User: The target is a phage head-tail adapter protein.

Target sequence: MPSVKISDEILDEFKEYTKISHDTEDEHLLRVLNMSYENLETRFGAFDINSNLNGKNLVFARARYDYEDLLEFFNDNYQDDLLHFGFLTLRERDVNEK

Starting binder: SAIRERVRQGKEEAVRQIREAKAAGLSKDALYDKAEELAVGFFSRVMKDPIWGKLFKALSQREQDELFTDFVKALFAAIN

Predicted complex (target, then binder):
């Protein structure tokens, strides 16, 4: 489970990002968002999706690729961003945990 | 597999370079910047290579995730 609960506001932002204008898939979208968030946190450590804009962007991007059944292309297209985020997250946590 | 071994070798070389930079007295901030440069450079070269790129993309999403993550964590450990 992700370290921060995905709010209705985050779901609405994701629907705007993906240009989904209906409510009929909200439970599915939340599941995909939670899987994306958990994937990134399991790999690179906890972050707050509400305040970490780089992390939020990657959660949304991965969730969109997953929703569109294109997940196999995500790493190729986001390789540099994922590596940057990984170092940034671990570096930031190290400083905060002194 | 050959691609996993290629990535492991790249990881070990990157770790070696971080250890040398640390011994040479680079600041922790400079070590983090160098580590990211090494990781980005390595995976960029793998993905651009017509043979290694094809092999890497043939790995499952989970396997690709593990290789990226392990590379990052190994360099982070070398810094600290």
């Amino acid at each position: 489970m992700p370290s921060v609960k995905i709010s209705d506001e985050i779901l609405d932002e994701f629907k705007e990002y993906t240009k989904i204008s209906h409510d009929t898939e909200d439970e599915h979208l939340l599941r995909v968002l939670n899987m994306s968030y958990e994937n990134l946190e399991t790999r690179f450590g906890a972050f707050d999706i509400n305040s970490n804009l780089n992390g939020k962007n990657l959660v949304f991007a991965r969730a969109r690729y997953d929703y569109e059944d294109l997940l196999e292309f995500f790493n190729d297209n986001y390789q540099d961003d994922l590596l940057h985020f990984g170092f940034l997250t671990l570096r930031e946590r190290d400083v905060n945990e002194k | 597999s050959a691609i996993r071994e290629r990535v492991r070798q790249g990881k070990e070389e990157a770790v070696r370079q971080i250890r040398e930079a640390k011994a040479a007295g680079l600041s922790k901030d400079a070590l983090y910047d160098k580590a990211e440069e090494l990781a980005v450079g390595f995976f960029s070269r793998v993905m651009k290579d017509p043979i290694w790129g094809k092999l890497f993309k043939a790995l499952s999403q989970r396997e690709q995730d593990e290789l990226f993550t392990d590379f990052v964590k190994a360099l982070f450990a070398a810094i600290n």

All structures and outcomes here are computed rather than measured, with each effect judged by comparing predicted interfaces.

What does p.Glu36Asp/p.Gln61Arg do to the binder?

Reply: It is predicted to be harmful. Binder Asp36 keeps glutamate's contacts with target His84 and Phe87. Binder Arg61 still rests against target Leu71 but loses glutamine's hydrogen bond to target Asn75, and binder Ala39 leaves target Leu83. These losses may explain the decline, though neither mutation is tested alone.

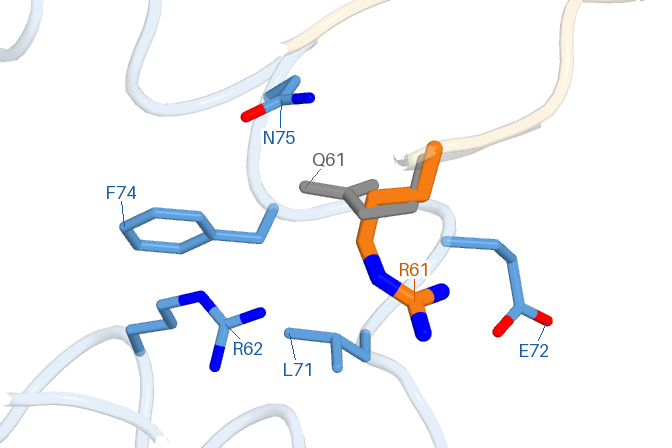
Binder p.Gln61Arg, old side chain gray and new orange, with target Arg62, Leu71, Glu72, Phe74 and Asn75 in blue. These views use one predicted model apiece and draw its polar contacts as dashes; only those that persist from model to model count as bonds in the text.

User: What about p.Ala39Glu/p.Ser44Leu?

Reply: This variant is predicted to be very harmful, and the binder cannot be placed reliably. In the baseline, binder Ala39 sits against target Leu83 and Phe87, while binder Ser44 only grazes target Gln79. A larger, charged side chain probably suits alanine's hydrophobic surroundings poorly.

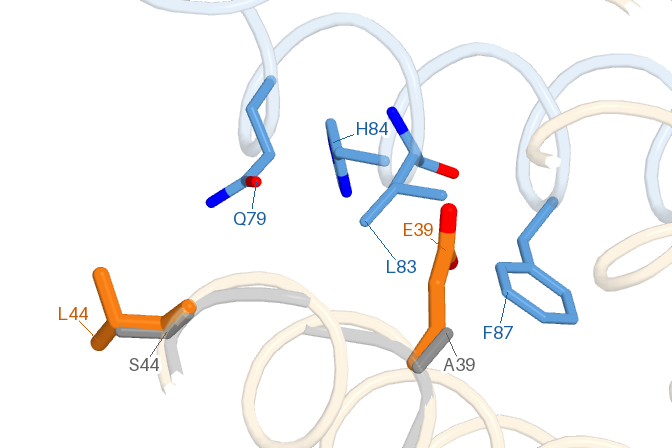
Binder p.Ala39Glu/p.Ser44Leu laid onto the baseline pose, with target Gln79, Leu83, His84 and Phe87.

User: And p.Gly10Ala/p.Glu37Lys?

Reply: The pair looks harmless in the prediction, with no gain to carry forward. Neither position holds a steady target contact before or after. Nearby, binder Met47 replaces binder Phe43 against target Gln79.

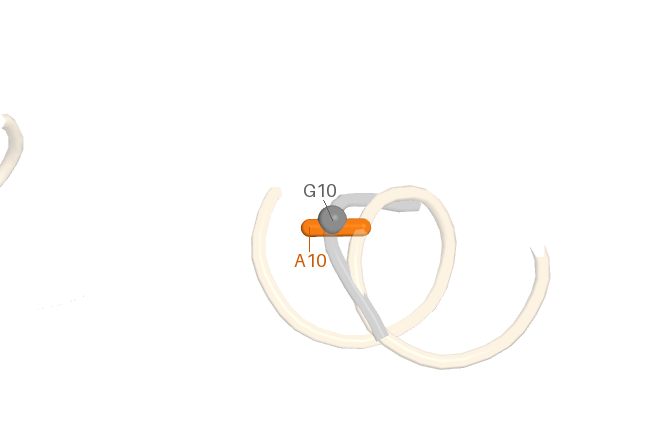
Binder p.Gly10Ala, with no target residue close enough to draw.

User: How does p.Ala35Trp/p.Leu75Trp fare?

Reply: It is predicted to be severely harmful. Binder Ala35 and Leu75 both meet target Phe87, from helices 2 and 4 respectively. With two tryptophans, no convincing arrangement emerges, suggesting too little room around that target ring.

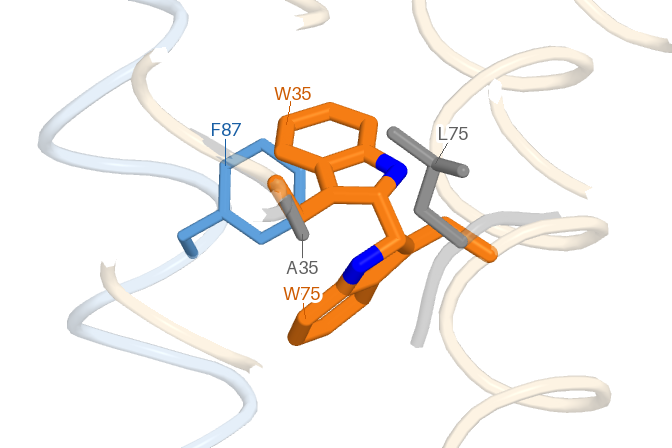
Binder p.Ala35Trp/p.Leu75Trp laid onto the baseline pose, with target Phe87.

User: What happens with p.Glu36Asp/p.Lys73Arg?

Reply: A harmful effect is predicted. Binder Asp36 retains the contacts with target His84 and Phe87. Binder Arg73 replaces lysine's glancing contacts with a hydrogen bond to the backbone of target Arg43, and binder Val40 gains contact with target Asp80. The contacts do not explain the decline, although both variants containing the shorter aspartate fare worse.

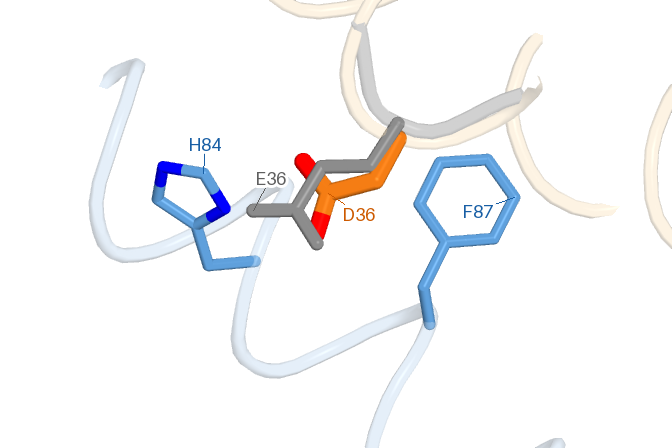
Binder p.Glu36Asp beside target His84 and Phe87.

User: What about p.Glu12Gln/p.Met47Gln?

Reply: This variant is predicted to be helpful and becomes the baseline. Where binder Met47 merely leans on target Asp76, glutamine hydrogen-bonds to both its side chain and its backbone. An amide plausibly suits this acidic spot better. New hydrogen bonds also join the backbone of binder Phe43 to target Gln79, and binder Gln61 to the backbone of target Leu71, while binder Thr69 loses its bond to target Arg43. Binder position 12 has no steady contact, but its share is not isolated.

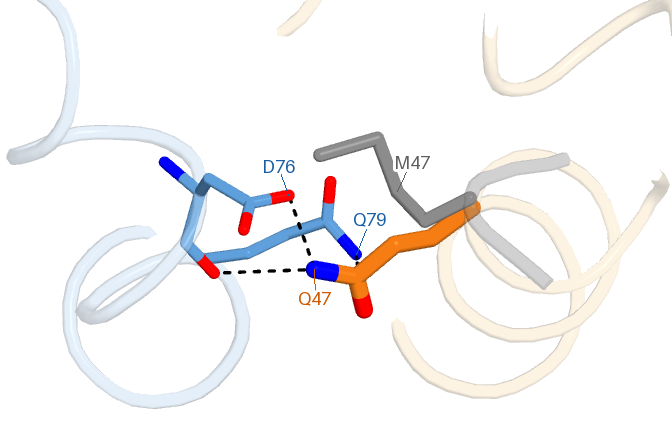
Binder p.Met47Gln beside target Asp76 and Gln79.

User: And p.Glu37Asp/p.Lys54Arg?

Reply: These are predicted to be harmless, leaving the baseline unchanged. Both mutations preserve charge, and neither position steadily engages the target in either form.

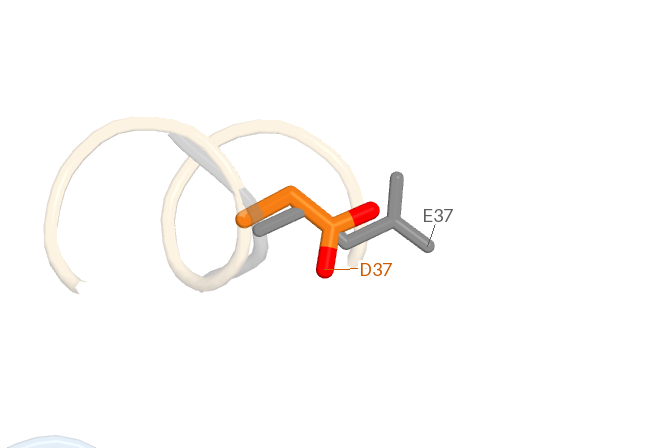
Binder p.Glu37Asp, with no target residue close enough to draw.

User: What does p.Ala2Pro/p.Glu36Gln do?

Reply: It is predicted to be very harmful. Binder Gln36 stays against target His84 and Phe87 but loses the hydrogen bond to the histidine, and binder Val72 parts from target Gly86. Binder position 2 has no steady contact, though proline could affect the start of helix 1. Either mutation might be responsible.

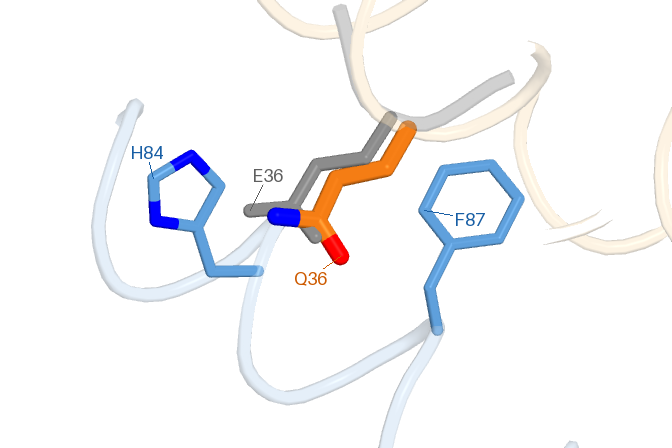
Binder p.Glu36Gln beside target His84 and Phe87.

User: How about p.Phe56Trp/p.Asn80His?

Reply: The prediction marks this as harmful. Both original residues only brush the target. Binder Trp56 now hydrogen-bonds to target Asp76, and binder His80 lies against target Asp94. However, binder Gln47 loses a hydrogen bond to target Asp76, so tryptophan may be displacing a useful partner.

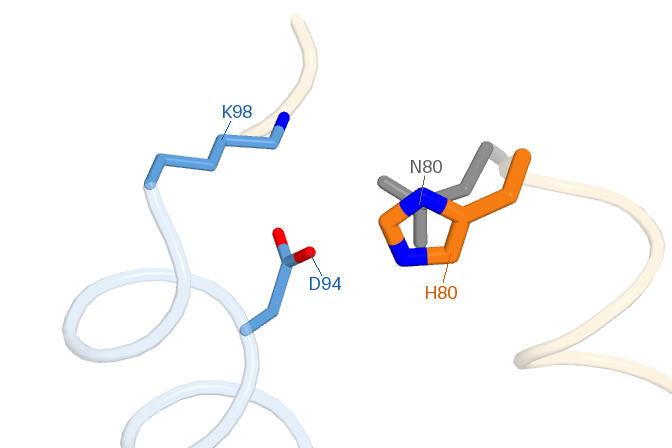
Binder p.Asn80His beside target Asp94 and Lys98.

User: And p.Glu36Gln/p.Glu37Asp?

Reply: This pair is predicted to be very helpful, and both mutations join the baseline. Binder Gln36 keeps the hydrogen bond to target His84 and the contact with target Phe87, though it no longer packs against the histidine. Binder position 37 still has no steady contact.

The pose shifts, bringing binder Tyr32 against target Val95, binder Val40 against target His84, and binder Ser44 into a hydrogen bond with target Asp80. Binder Lys28 gives up its salt bridge to target Asp94, and binder Phe43 leaves target Gln79. The gain may come from this new seating. Each mutation appears earlier with another partner and no benefit, so neither earns the credit alone.

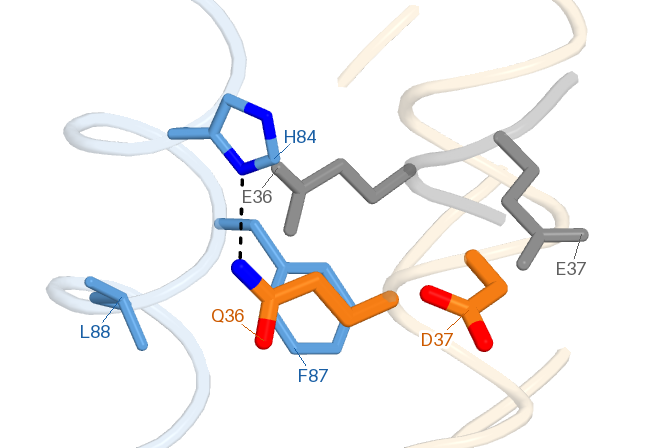
Binder p.Glu36Gln/p.Glu37Asp with target His84, Phe87 and Leu88.

User: What happens with p.Ala39Lys/p.Val40Leu?

Reply: A strongly harmful effect is predicted, with no dependable placement of the binder. In the baseline, binder Ala39 meets target Phe87, and binder Val40 meets target Leu83 and His84. Larger side chains probably crowd this patch. Both variants with a long, charged residue at binder position 39 fare badly, though each carries another mutation.

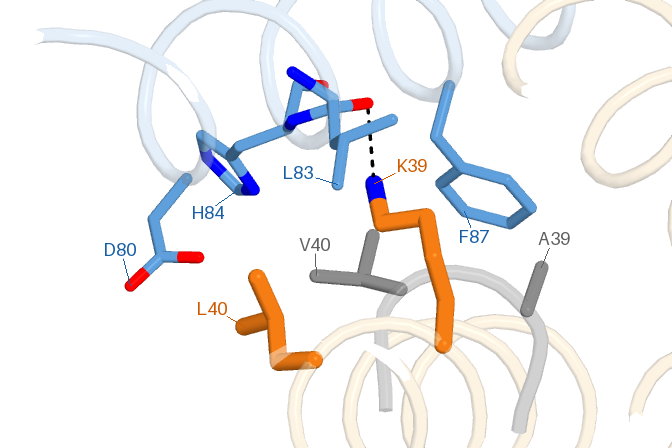
Binder p.Ala39Lys/p.Val40Leu with target Asp80, Leu83, His84 and Phe87.

User: How does p.Ala35Leu/p.Val72Glu fare?

Reply: It too is predicted to be very harmful, leaving the pose uncertain. Binder Ala35 and Val72 both contact target Phe87 in the baseline, and the valine also reaches target Leu90. Leucine may overfill alanine's space, while glutamate would bring a charge onto a hydrophobic surface.

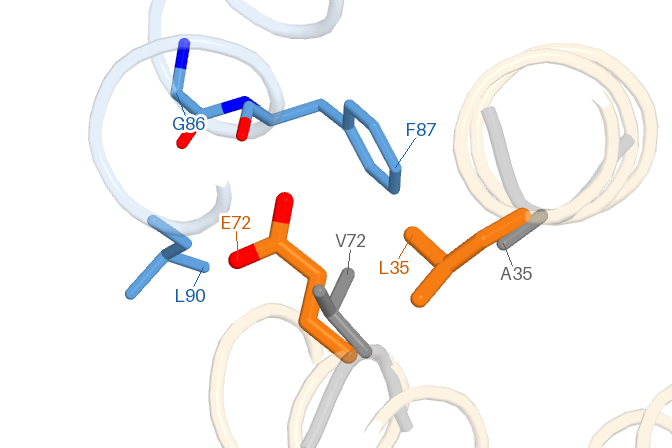
Binder p.Ala35Leu/p.Val72Glu laid onto the baseline pose, with target Gly86, Phe87 and Leu90.

User: What about p.Ser44Arg/p.Phe68Trp?

Reply: This variant is predicted to be harmful. Binder Arg44 replaces serine's hydrogen bond to target Asp80 with a salt bridge, but binder Lys48 loses its own bridge there, so one ion pair replaces another. Binder Trp68 keeps target Leu83, Gly86 and Phe87, yet both it and binder Thr69 lose target Leu90. Poorer hydrophobic coverage may contribute.

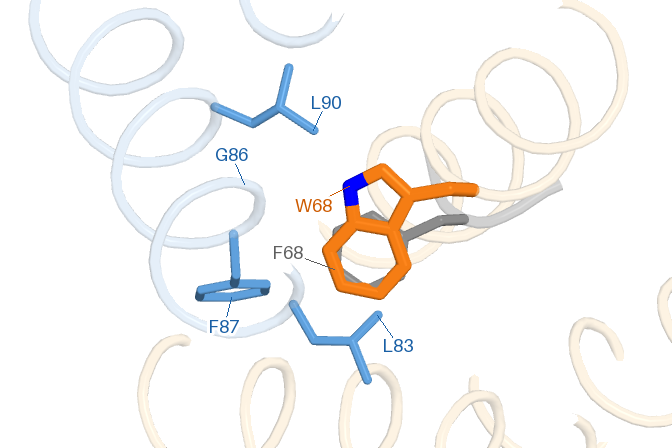
Binder p.Phe68Trp with target Leu83, Gly86, Phe87 and Leu90.

User: And p.Tyr32Leu/p.Asp65Trp?

Reply: Together they come out harmful in the prediction. Binder Tyr32 spans target Arg91, Asp94 and Val95 and hydrogen-bonds to the aspartate, whereas leucine reaches only the arginine. Binder Trp65 trades a salt bridge with target Arg43 for packing against target Arg43, Phe44, Leu82 and Leu83. The added packing apparently fails to repay what is lost.

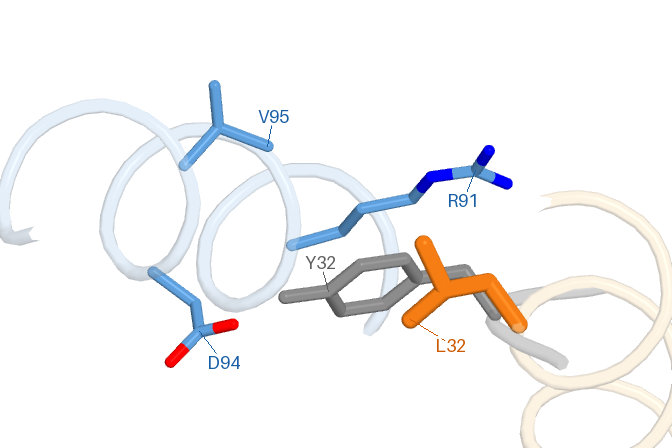
Binder p.Tyr32Leu with target Arg91, Asp94 and Val95.

User: What does p.Gln47Ser/p.Asn80His do?

Reply: It is predicted to be harmless, and the baseline stays. Binder Ser47 touches target Gln79, as glutamine does in the shifted pose, and binder His80 preserves asparagine's hydrogen bond to target Asp94. Both polar replacements seem able to do the same jobs.

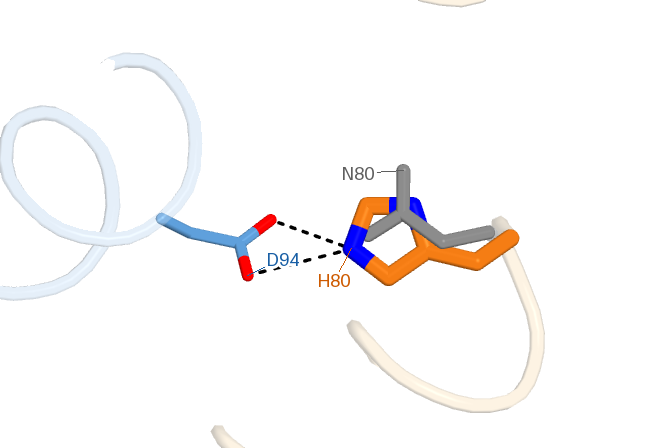
Binder p.Asn80His beside target Asp94.

User: How about p.Gly10Ala/p.Lys28Arg?

Reply: The predicted effect is neutral, and neither mutation is kept. Binder position 10 remains without a steady contact, and binder Arg28 only skims target Lys98, where lysine has no stable partner. Binder Phe68 loses target Leu90 at no evident cost, so that contact alone seems dispensable.

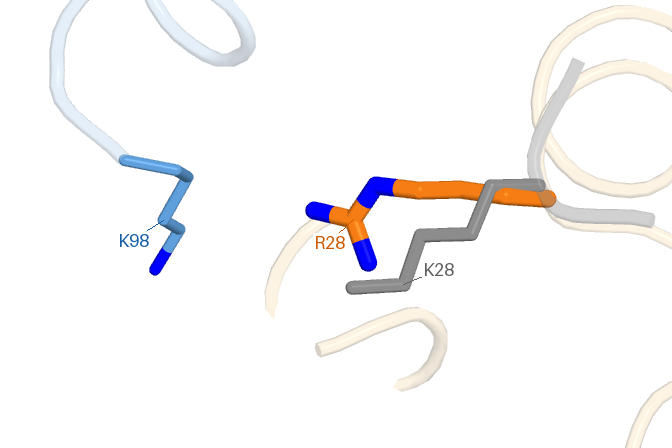
Binder p.Lys28Arg beside target Lys98.

User: What happens with p.Tyr32Gln/p.Phe43Tyr?

Reply: This is predicted to be highly harmful. Binder Gln32 touches and hydrogen-bonds to target Arg91 but lacks tyrosine's contacts with target Asp94 and Val95. Binder position 43 moves from target Leu83 to target Gln79. Hydrogen bonds from binder Gln61 to target Asn75 and binder Asn80 to target Asp94 also disappear. Both replacements of binder Tyr32 shorten its reach, which plausibly matters, though neither is isolated.

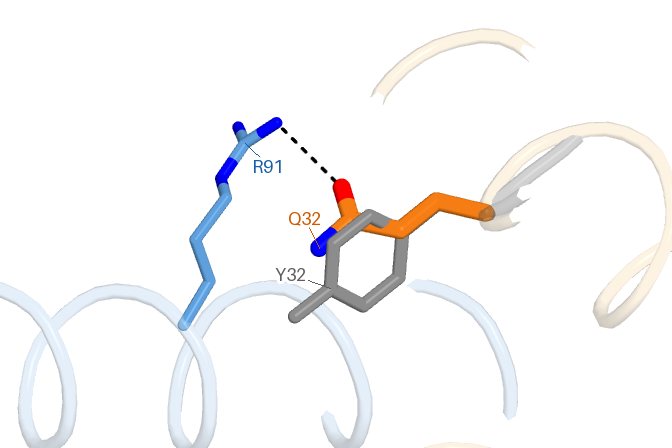
Binder p.Tyr32Gln beside target Arg91, with the old binder laid onto the new pose.

User: And p.Ser44Met/p.Phe68Val?

Reply: The pair is predicted to be harmless and is not carried forward. Binder Val68 keeps target Leu83 but loses target Gly86, Phe87 and Leu90. Binder Met44 exchanges serine's hydrogen bond for packing along target Gln79, Asp80 and Leu83, while binder Lys48 loses its salt bridge. Methionine's added contact may offset these losses.

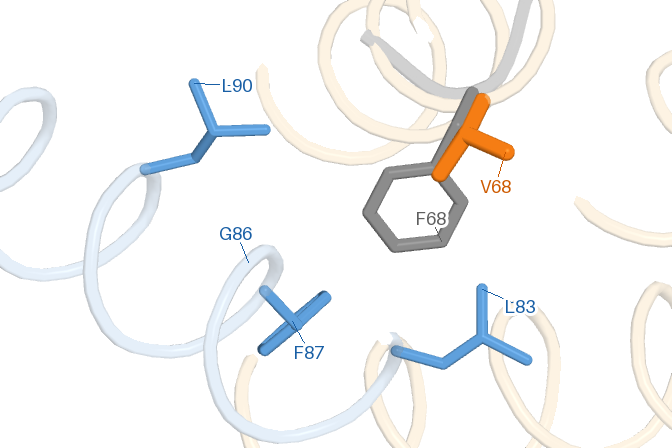
Binder p.Phe68Val with target Leu83, Gly86, Phe87 and Leu90.

User: Which design comes out best, and what does this target want?

Reply: The best carries p.Glu12Gln/p.Glu36Gln/p.Glu37Asp/p.Met47Gln. It is predicted to be far better than the start, with a confidently modelled interface.

Its sequence: SAIRERVRQGKQEAVRQIREAKAAGLSKDALYDKAQDLAVGFFSRVQKDPIWGKLFKALSQREQDELFTDFVKALFAAIN

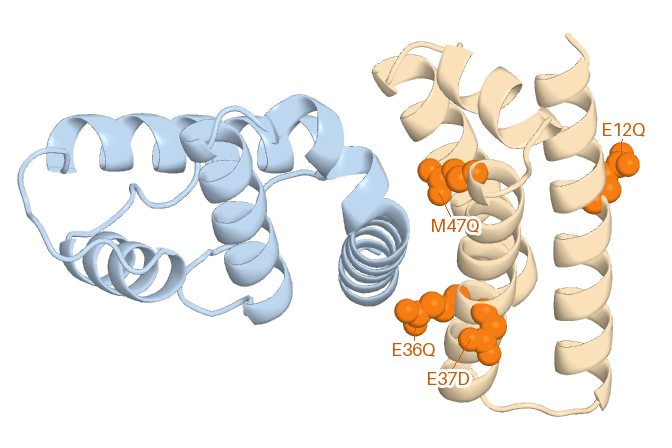
The whole final complex, target pale blue and binder pale orange, with side chains that differ from the start as orange spheres.

The predictions favor a close hydrophobic fit of binder helices 2 and 4 over target Leu83, Phe87 and Leu90. The binder supplies small Ala35 and Ala39, compact Val40 and Val72, and aromatic Phe43, Phe68 and Phe76, although valine is tolerated at 68 alongside Met44.

Around that core, they favor complementary polar partners. Binder Asp29 and Asp33 pair with target Arg91, binder Asp65 with target Arg43, and binder Lys48 and Lys57 with target Asp80 and Asp76, respectively. Binder Tyr32 offers a broad ring and a hydrogen bond to target Asp94. Binder Gln36, favored together with Asp37, bonds to target His84.

Since the mutations come in pairs, the cautions are inferences. The predictions disfavor bulk at binder positions 35, 39 and 75, charge at 39 or 72, aspartate at 36, losing the tyrosine at 32, and new contacts that merely displace an existing polar partner.